Side-chain swaps in a nanobody designed against a TetR-like domain

The target was the TetR-like C-terminal domain-containing protein from Staphylococcus saprophyticus.

Target sequence: MLNVEVFQQFFEALEPYSETIRLLLGHNGDSSFEMKIKNEIGKRFINLGELHHVSKVREDLVKEYLYVILIKTFQYWSANKDSIDVREVASTMRDIQLKGIRKTIGL

Starting nanobody binder, numbered sequentially: EVQLVESGGGLVQPGGSLRLSCAASGGTYSINVWGWFRQAPGKEREFVAAIPASSGRAAYADSVKGRFTISADNSKNTAYLQMNSLKPEDTAVYYCAKLRDIFTIDWGQGTLVTVSS

Backbone model:
Amino acid sequence: MLNVEVFQQFFEALEPYSETIRLLLGHNGDSSFEMKIKNEIGKRFINLGELHHVSKVREDLVKEYLYVILIKTFQYWSANKDSIDVREVASTMRDIQLKGIRKTIGL
Amino acid sequence: EVQLVESGGGLVQPGGSLRLSCAASGGTYSINVWGWFRQAPGKEREFVAAIPASSGRAAYADSVKGRFTISADNSKNTAYLQMNSLKPEDTAVYYCAKLRDIFTIDWGQGTLVTVSS
Repeated sequence: MLNVEVFQQFFEALEPYSETIRLLLGHNGDSSFEMKIKNEIGKRFINLGELHHVSKVREDLVKEYLYVILIKTFQYWSANKDSIDVREVASTMRDIQLKGIRKTIGL
Repeated sequence: EVQLVESGGGLVQPGGSLRLSCAASGGTYSINVWGWFRQAPGKEREFVAAIPASSGRAAYADSVKGRFTISADNSKNTAYLQMNSLKPEDTAVYYCAKLRDIFTIDWGQGTLVTVSS
């Protein structure tokens, strides 16, 4: 289950390595490192081992989705952390998970 | 309870070289990325170099690229930072770090490197 504290803890723990993440996941990056990050996100954010009723394809799609949204949102926050409160980022991501995009923005 | 112990700091003249070592004990590492960071007096800690233990592909800050080399010896659970062509602006406390998983960084105590005449 994702909650504000988990998103916040994720962002704060990775911040010292933000340049490392940018360099190793960028154009000439390291696919082994990318795979490890992707797997850790799957384990910690949704505990994919408990999704015993989903196909392998769906499991993989969810893992890819989470990787992209978490890493890109982290990079955005890290580059703007003087103006963007990590709690606002975490609560927005939590609301999207619980209510969907439309309801999160008042539609 | 992971312990990281740095060694190899000291006083060196400009243009000189030093090799820092970092030995790790304990811990379980799902990601296992070695890092070196530094903090000069009155400045914030800054990234220097990192290397994933699994692939050996190193990343460097622009300010040290071509002069510093990070490496790891997995059999000794030890990382190294070879620092060549040292400049006065490289003077700092150097910290070894390890990204244990996406939520945890372990830090060493630091070793002082002073580059001056």

All structures, and all gains, losses and ties described here, were computed rather than measured.

The first mutant changed binder threonine 104 to valine and isoleucine 105 to valine, and was inferior to the starting design by the score. In the binder's CDR3 loop, Thr104 had only grazed target Ala13, while Ile105 had rested against target Pro16 and Tyr17. The shorter Val105 may have covered these rings less well, but the mutant could not be placed reliably.

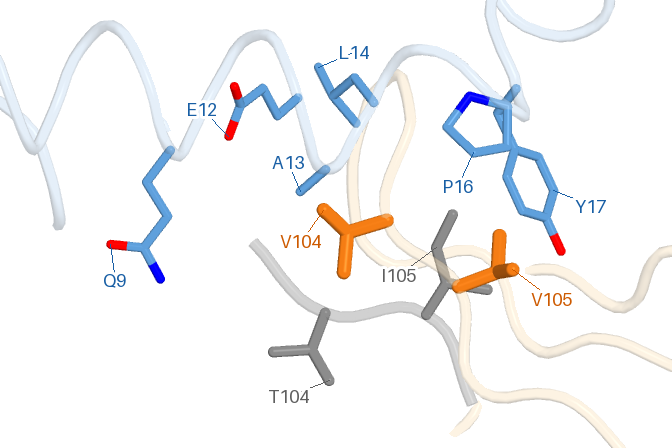
Threonine 104 and isoleucine 105 to valine near target Ala13, Pro16 and Tyr17, with the mutant overlaid on the earlier pose (old side chains gray, new ones orange, target residues blue). Each close-up shows one of several predicted models, with close polar atoms joined by dashes; only those that persist from model to model count as bonds in the text.

With arginine 100 to serine and isoleucine 105 to phenylalanine, predicted affinity decreased. Binder Arg100 had no lasting target contact, so suspicion fell on fitting a rigid ring beside target Pro16 and Tyr17. An uncertain pose left this unconfirmed.

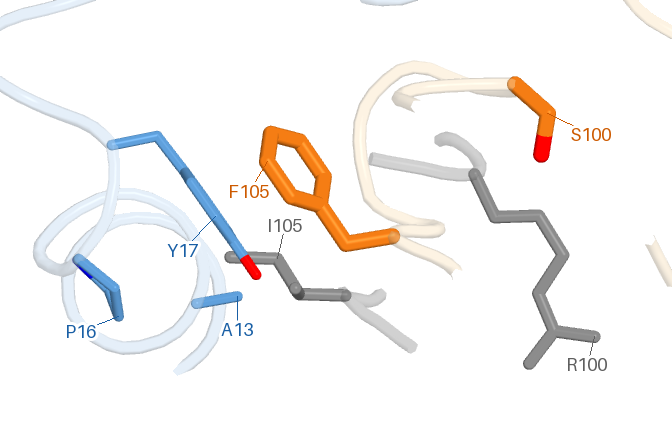
Arginine 100 to serine and isoleucine 105 to phenylalanine, with target Ala13, Pro16 and Tyr17.

Isoleucine 31 to leucine, paired with isoleucine 105 to tyrosine, was disfavored by the calculation. Binder Ile31, in CDR1, had lain against target Phe33 and Glu40. No dependable pose emerged, but leucine was the milder change, and a ring at binder position 105 may again have fitted poorly.

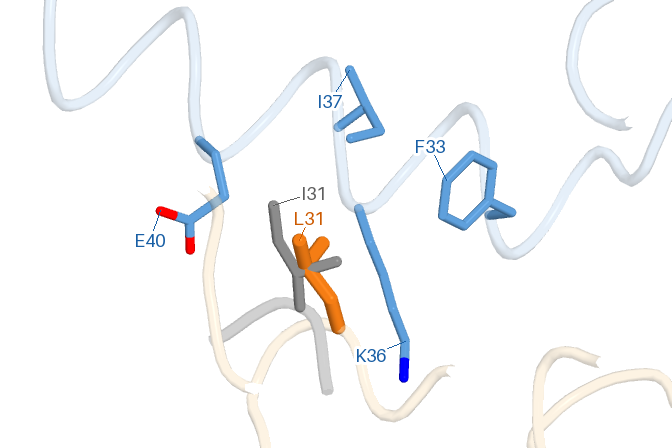
Isoleucine 31 to leucine, with target Phe33, Lys36, Ile37 and Glu40.

The modelled interaction got much weaker with leucine 99 to alanine and isoleucine 105 to leucine. Binder Leu99, in CDR3, had contacted target Leu14 and Tyr17. Alanine probably left this hydrophobic patch underfilled, although the new contacts could not be established.

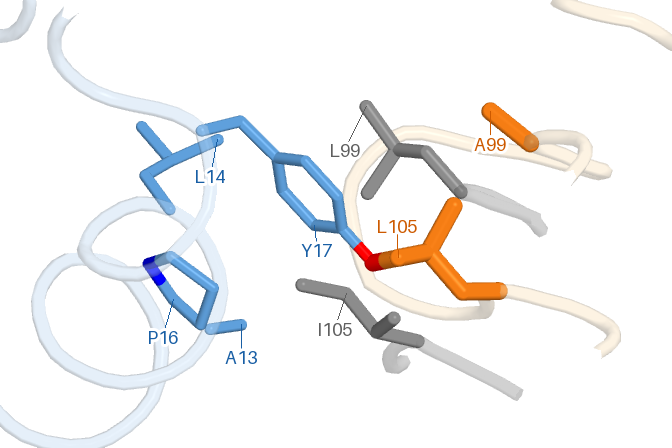
Leucine 99 to alanine and isoleucine 105 to leucine, with target Leu14, Pro16 and Tyr17.

A mutant carrying proline 52 to leucine and phenylalanine 103 to arginine was far inferior by the score. Binder Pro52, in CDR2, had met target Leu24 and Phe33, and binder Phe103, in CDR3, had nestled among target Val6, Gln9, Phe10, Arg44 and Phe45. The pose was unresolved, but repulsion from target Arg44 or a reshaped CDR2 could have contributed.

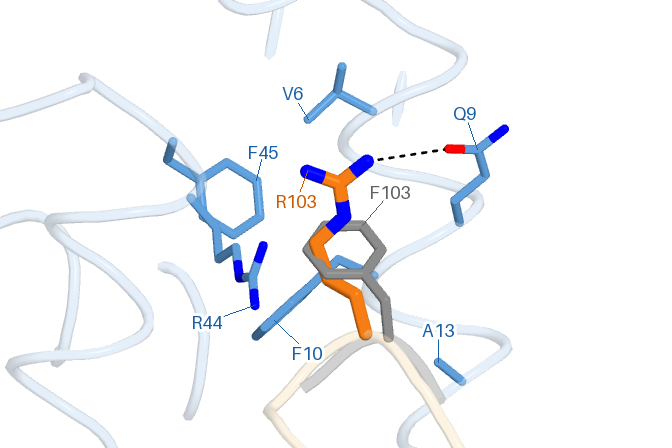
Phenylalanine 103 to arginine, with target Val6, Phe10, Arg44 and Phe45.

Predicted affinity decreased for valine 33 to alanine with phenylalanine 103 to leucine. Binder Val33, in CDR1, had touched target Tyr17 and Phe33. Both swaps trimmed hydrophobic surface, a possible cost that no trustworthy pose was available to confirm.

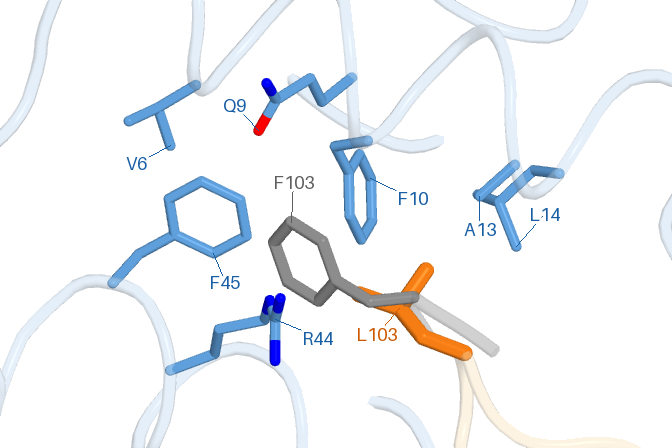
Phenylalanine 103 to leucine, with target Val6, Phe10, Arg44 and Phe45.

Valine 33 to methionine and phenylalanine 103 to aspartate left the score about unchanged, and were not kept. Binder Met33 retained target Tyr17 and Phe33 and also reached Thr20, while binder Ile31 lost target Phe33. Binder Asp103 traded the ring's contacts for a salt bridge with target Arg44. The gains may have offset the losses.

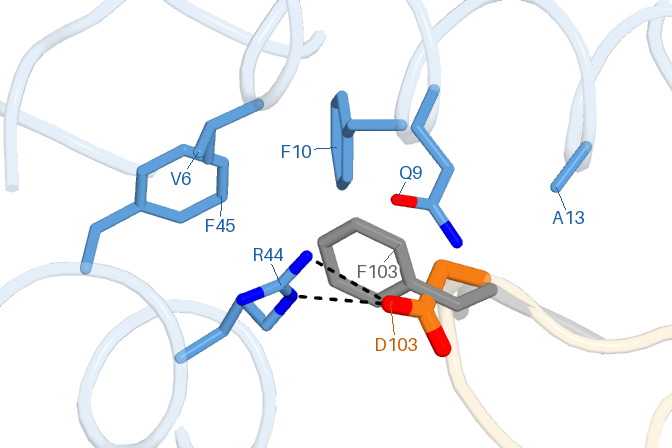
Phenylalanine 103 to aspartate, with target Phe10, Arg44 and Phe45.

The calculation strongly disfavored leucine 99 to asparagine with isoleucine 102 to valine. Binder Ile102, in CDR3, had contacted target Phe10, Glu40, Ile41, Arg44 and Phe45. Valine shortened it, while asparagine put a polar amide where leucine had met target Leu14 and Tyr17. Either could have mattered, as the binder's placement was uncertain.

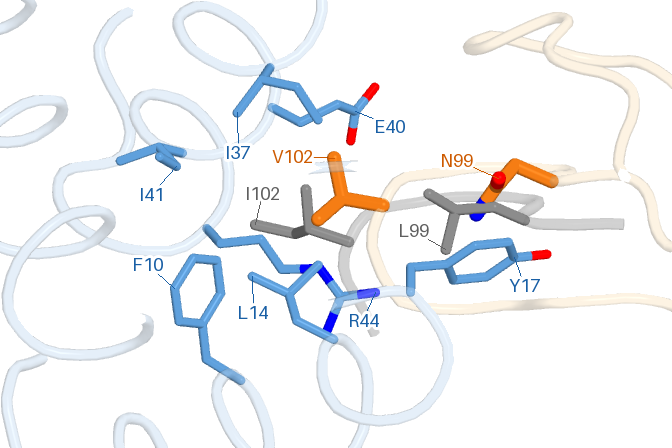
Leucine 99 to asparagine and isoleucine 102 to valine, with target Phe10, Leu14, Tyr17 and Ile41.

Isoleucine 31 to methionine and isoleucine 105 to glutamate produced a large decrease in predicted affinity. No reliable complex was obtained. A negative charge may have been unwelcome beside target Pro16 and Tyr17, and flexible methionine may have fitted target Phe33 less well.

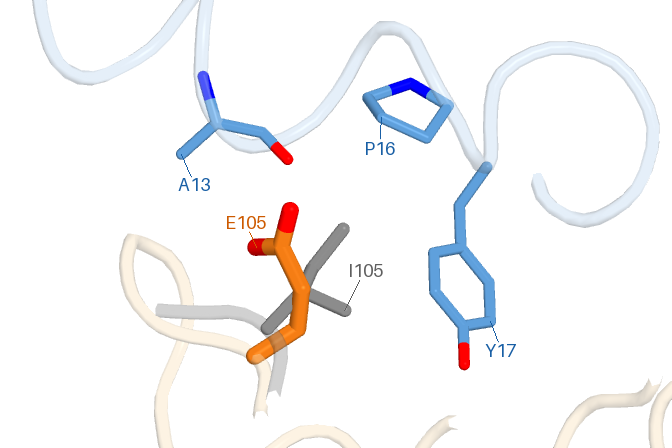
Isoleucine 105 to glutamate, with the mutant overlaid on the earlier pose near target Ala13, Pro16 and Tyr17.

When alanine 50 to isoleucine accompanied phenylalanine 103 to serine, the modelled interaction got much weaker. Binder Ala50, in CDR2, had sat against target Thr20, where a branched side chain might not fit. Serine also removed the ring beside target Phe10. The pose was too doubtful to distinguish these explanations.

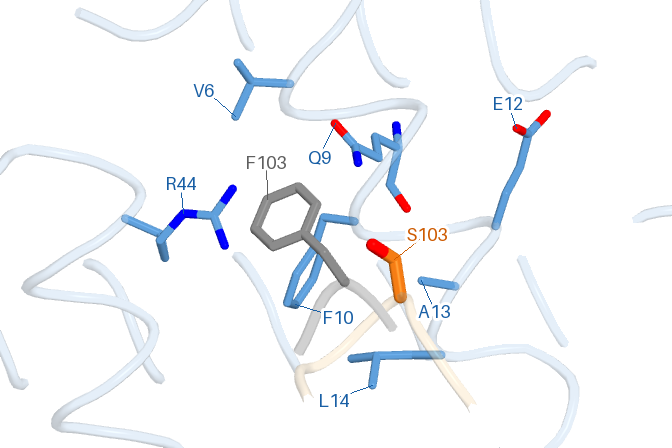
Phenylalanine 103 to serine, with the mutant overlaid on the earlier pose near target Val6, Phe10 and Arg44.

Aspartate 101 to leucine with isoleucine 105 to valine was far inferior by the score. Binder Asp101, in CDR3, had only brushed target Glu40 and Arg44, so its contacts explained little. Leucine may have suited these charged surroundings poorly, but the mutant had no well-defined placement.

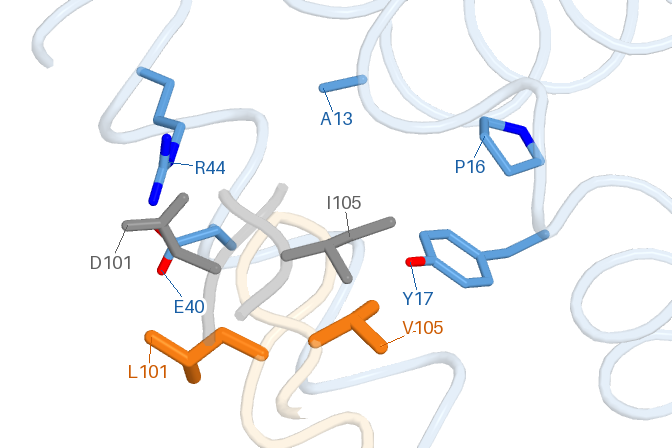
Aspartate 101 to leucine and isoleucine 105 to valine, with target Pro16, Tyr17, Glu40 and Arg44.

Predicted affinity decreased sharply with arginine 57 to proline and isoleucine 105 to alanine. Binder Arg57, in CDR2, had hydrogen-bonded to the backbone of target Asn28 and Gly29 and lain against Asp30. Proline could not donate such bonds, and alanine offered target Pro16 little surface. Both were plausible costs, though the pose remained unsettled.

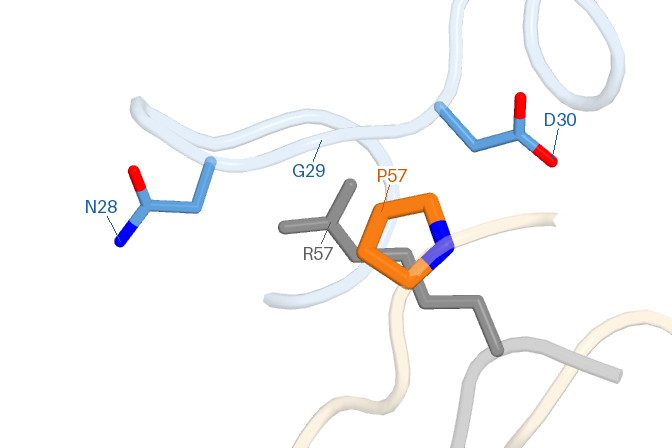
Arginine 57 to proline, with target Asn28, Gly29 and Asp30.

Isoleucine 102 to valine together with phenylalanine 103 to serine was neutral in the calculation, so the starting sequence remained the best design so far. Binder Val102 kept only target Phe10 and Glu40, Ser103 hydrogen-bonded to target Arg44, and Ile31 gained target Lys36. Since both swaps were tolerated here, the earlier large losses probably owed more to their partners, binder Asn99 and Ile50.

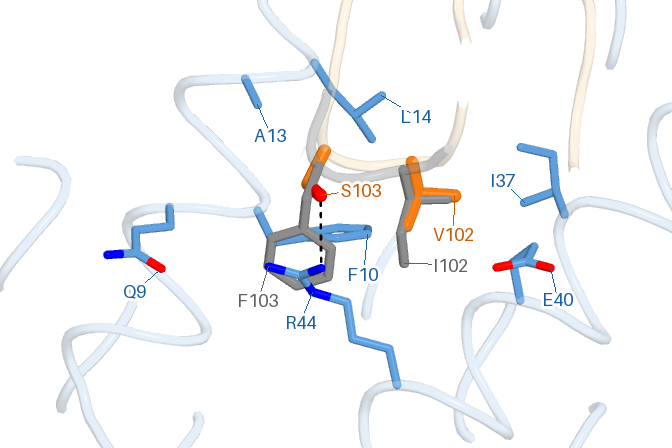
Isoleucine 102 to valine and phenylalanine 103 to serine, with target Phe10, Glu40 and Arg44.

With serine 54 to aspartate and arginine 57 to lysine, the modelled interaction got stronger, and this mutant became the best design so far. In CDR2, binder Asp54 preserved serine's hydrogen bond to target Ser32 and added a salt bridge with target Lys36. Binder Lys57 lost target Asn28 but retained Gly29 and Asp30, and framework Phe47 gained target Leu23. The new charge pair was a likely contributor, although it was not tested alone.

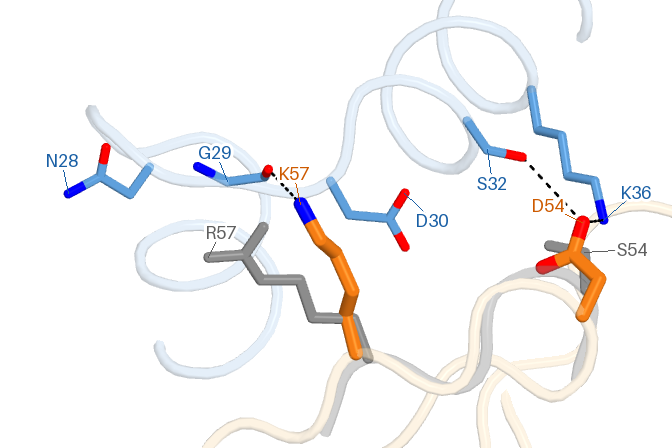
Serine 54 to aspartate and arginine 57 to lysine, with target Gly29, Asp30, Ser32 and Lys36.

Serine 30 to glutamate and glycine 35 to proline, both in CDR1, gave a mutant inferior to that design by the score. Binder Ser30 had hydrogen-bonded to target Glu40, whereas Glu30 brought a like charge close to it, probably causing repulsion. Binder Pro35 replaced glycine's backbone hydrogen bond to target Tyr17 with side-chain contact, and binder Ala50 lost target Thr20.

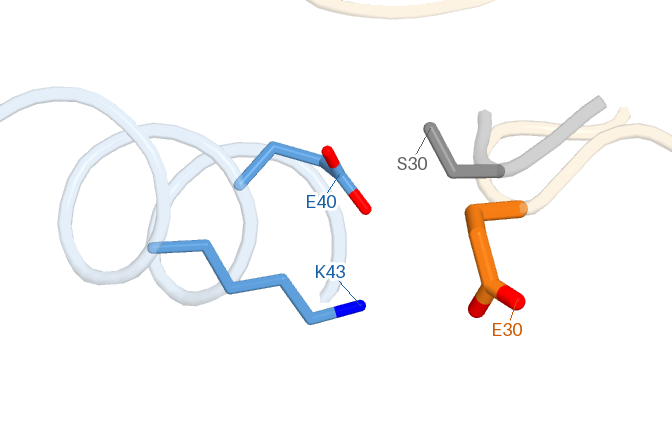
Serine 30 to glutamate, with target Glu40 and Lys43.

The calculation disfavored aspartate 54 to asparagine with alanine 97 to tyrosine. Binder Asn54 lost the bond to target Ser32 and the salt bridge, only skimming target Lys36. In CDR3, binder Ala97 had touched and backbone-bonded target Tyr17, whereas Tyr97 hydrogen-bonded to target Thr20. The result fitted a role for the negative charge, though the bulky tyrosine could also have been responsible.

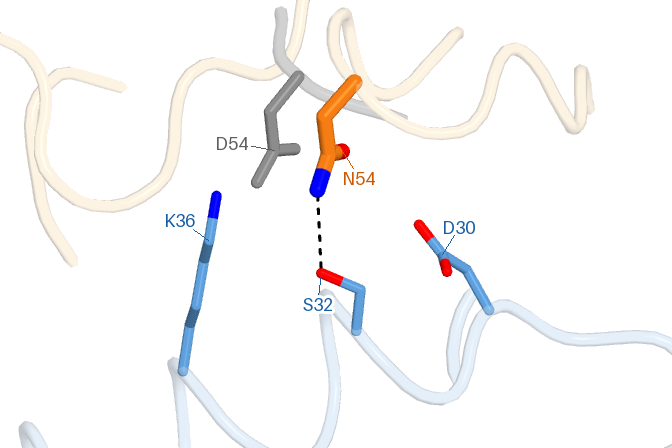
Aspartate 54 to asparagine, with target Asp30, Ser32 and Lys36.

Predicted affinity increased with isoleucine 31 to leucine and isoleucine 102 to glutamate, and both swaps were carried forward. Binder Leu31 kept target Phe33 and Glu40 and added Ile37. Binder Glu102 exchanged isoleucine's nonpolar contacts for backbone hydrogen bonds with target Glu40 and Arg44. Binder Ser30 shifted from target Glu40 to a backbone bond with Lys36, and binder Asp101 lost a salt bridge to target Arg44. This rearrangement may have seated the loops better, but neither swap could be credited alone.

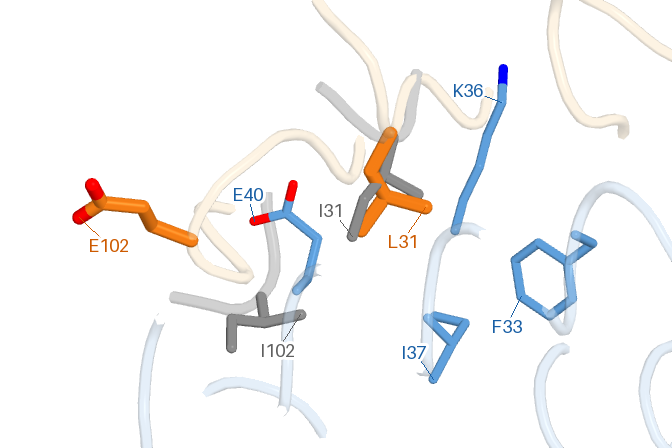
Isoleucine 31 to leucine and isoleucine 102 to glutamate, with the old binder overlaid on the new pose near target Phe33, Ile37 and Glu40.

Valine 33 to threonine with isoleucine 105 to valine made the modelled interaction much weaker than in the best design so far. The binder adopted a different pose. Its Thr33 left target Tyr17 and Phe33, hydrogen-bonding to Glu19 and touching Leu23, while its Val105 left target Pro16 and Tyr17 for Leu23. A hydroxyl beside the aromatic patch may have helped dislodge it.

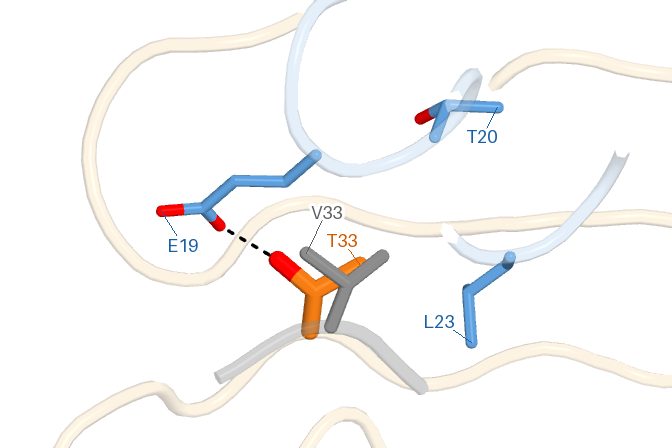
Valine 33 to threonine, with the old binder overlaid on the new pose near target Glu19, Thr20 and Leu23.

Glycine 35 to proline with isoleucine 105 to glutamine was superior by the score, and both swaps were kept. Binder Pro35 lay against target Tyr17, which glycine had scarcely reached in the preceding best design, while binder Val33 moved from target Tyr17 to Leu24. Binder Gln105 kept target Pro16, touched Ala13 and hydrogen-bonded to the backbone of target Glu12 and Ala13. Its amide could donate bonds to backbone carbonyls, which may explain why this mutant fared better than the one carrying Glu105. Proline's share was not isolated.

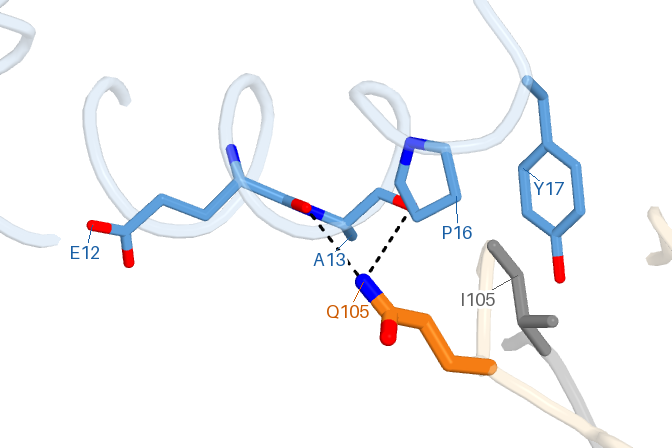
Isoleucine 105 to glutamine, with target Glu12, Ala13, Pro16 and Tyr17.

This mutant was the best overall, far superior to the start by the score, and its interface was predicted with confidence. Its new residues were Leu31, Pro35, Asp54, Lys57, Glu102 and Gln105.

Final sequence: EVQLVESGGGLVQPGGSLRLSCAASGGTYSLNVWPWFRQAPGKEREFVAAIPADSGKAAYADSVKGRFTISADNSKNTAYLQMNSLKPEDTAVYYCAKLRDEFTQDWGQGTLVTVSS

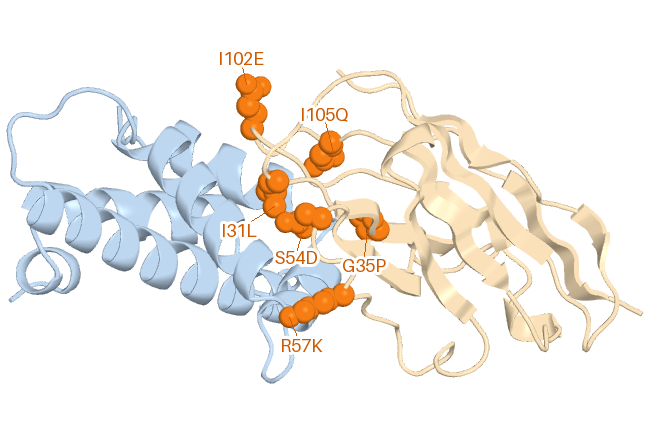
The final complex, with the target pale blue, the binder pale orange and side chains differing from the start as orange spheres.

The predictions favored nonpolar cover over target Pro16, Tyr17, Leu24 and Phe33, supplied by binder Leu31, Val33, Pro35, Phe37, Pro52, Leu99 and Trp107, with a small residue at binder position 50 facing target Thr20. Binder Phe103 finally lay among target Phe10, Leu14, Ile37 and Ile41, although polar partners for target Arg44 were tolerated there in some pairings. Around this core, the favored binder had an acid at 54 for target Lys36, lysine at 57 beside target Asp30, glutamate at 102 near target Arg44 and a neutral amide at 105 for the target backbone.

Disfavored mutants, always involving paired swaps, suggested avoiding small or polar replacements at binder positions 33 and 99, an acid at 30, bulk at 50, proline at 57, arginine at 103, and rings, a negative charge or other aliphatic side chains at 105.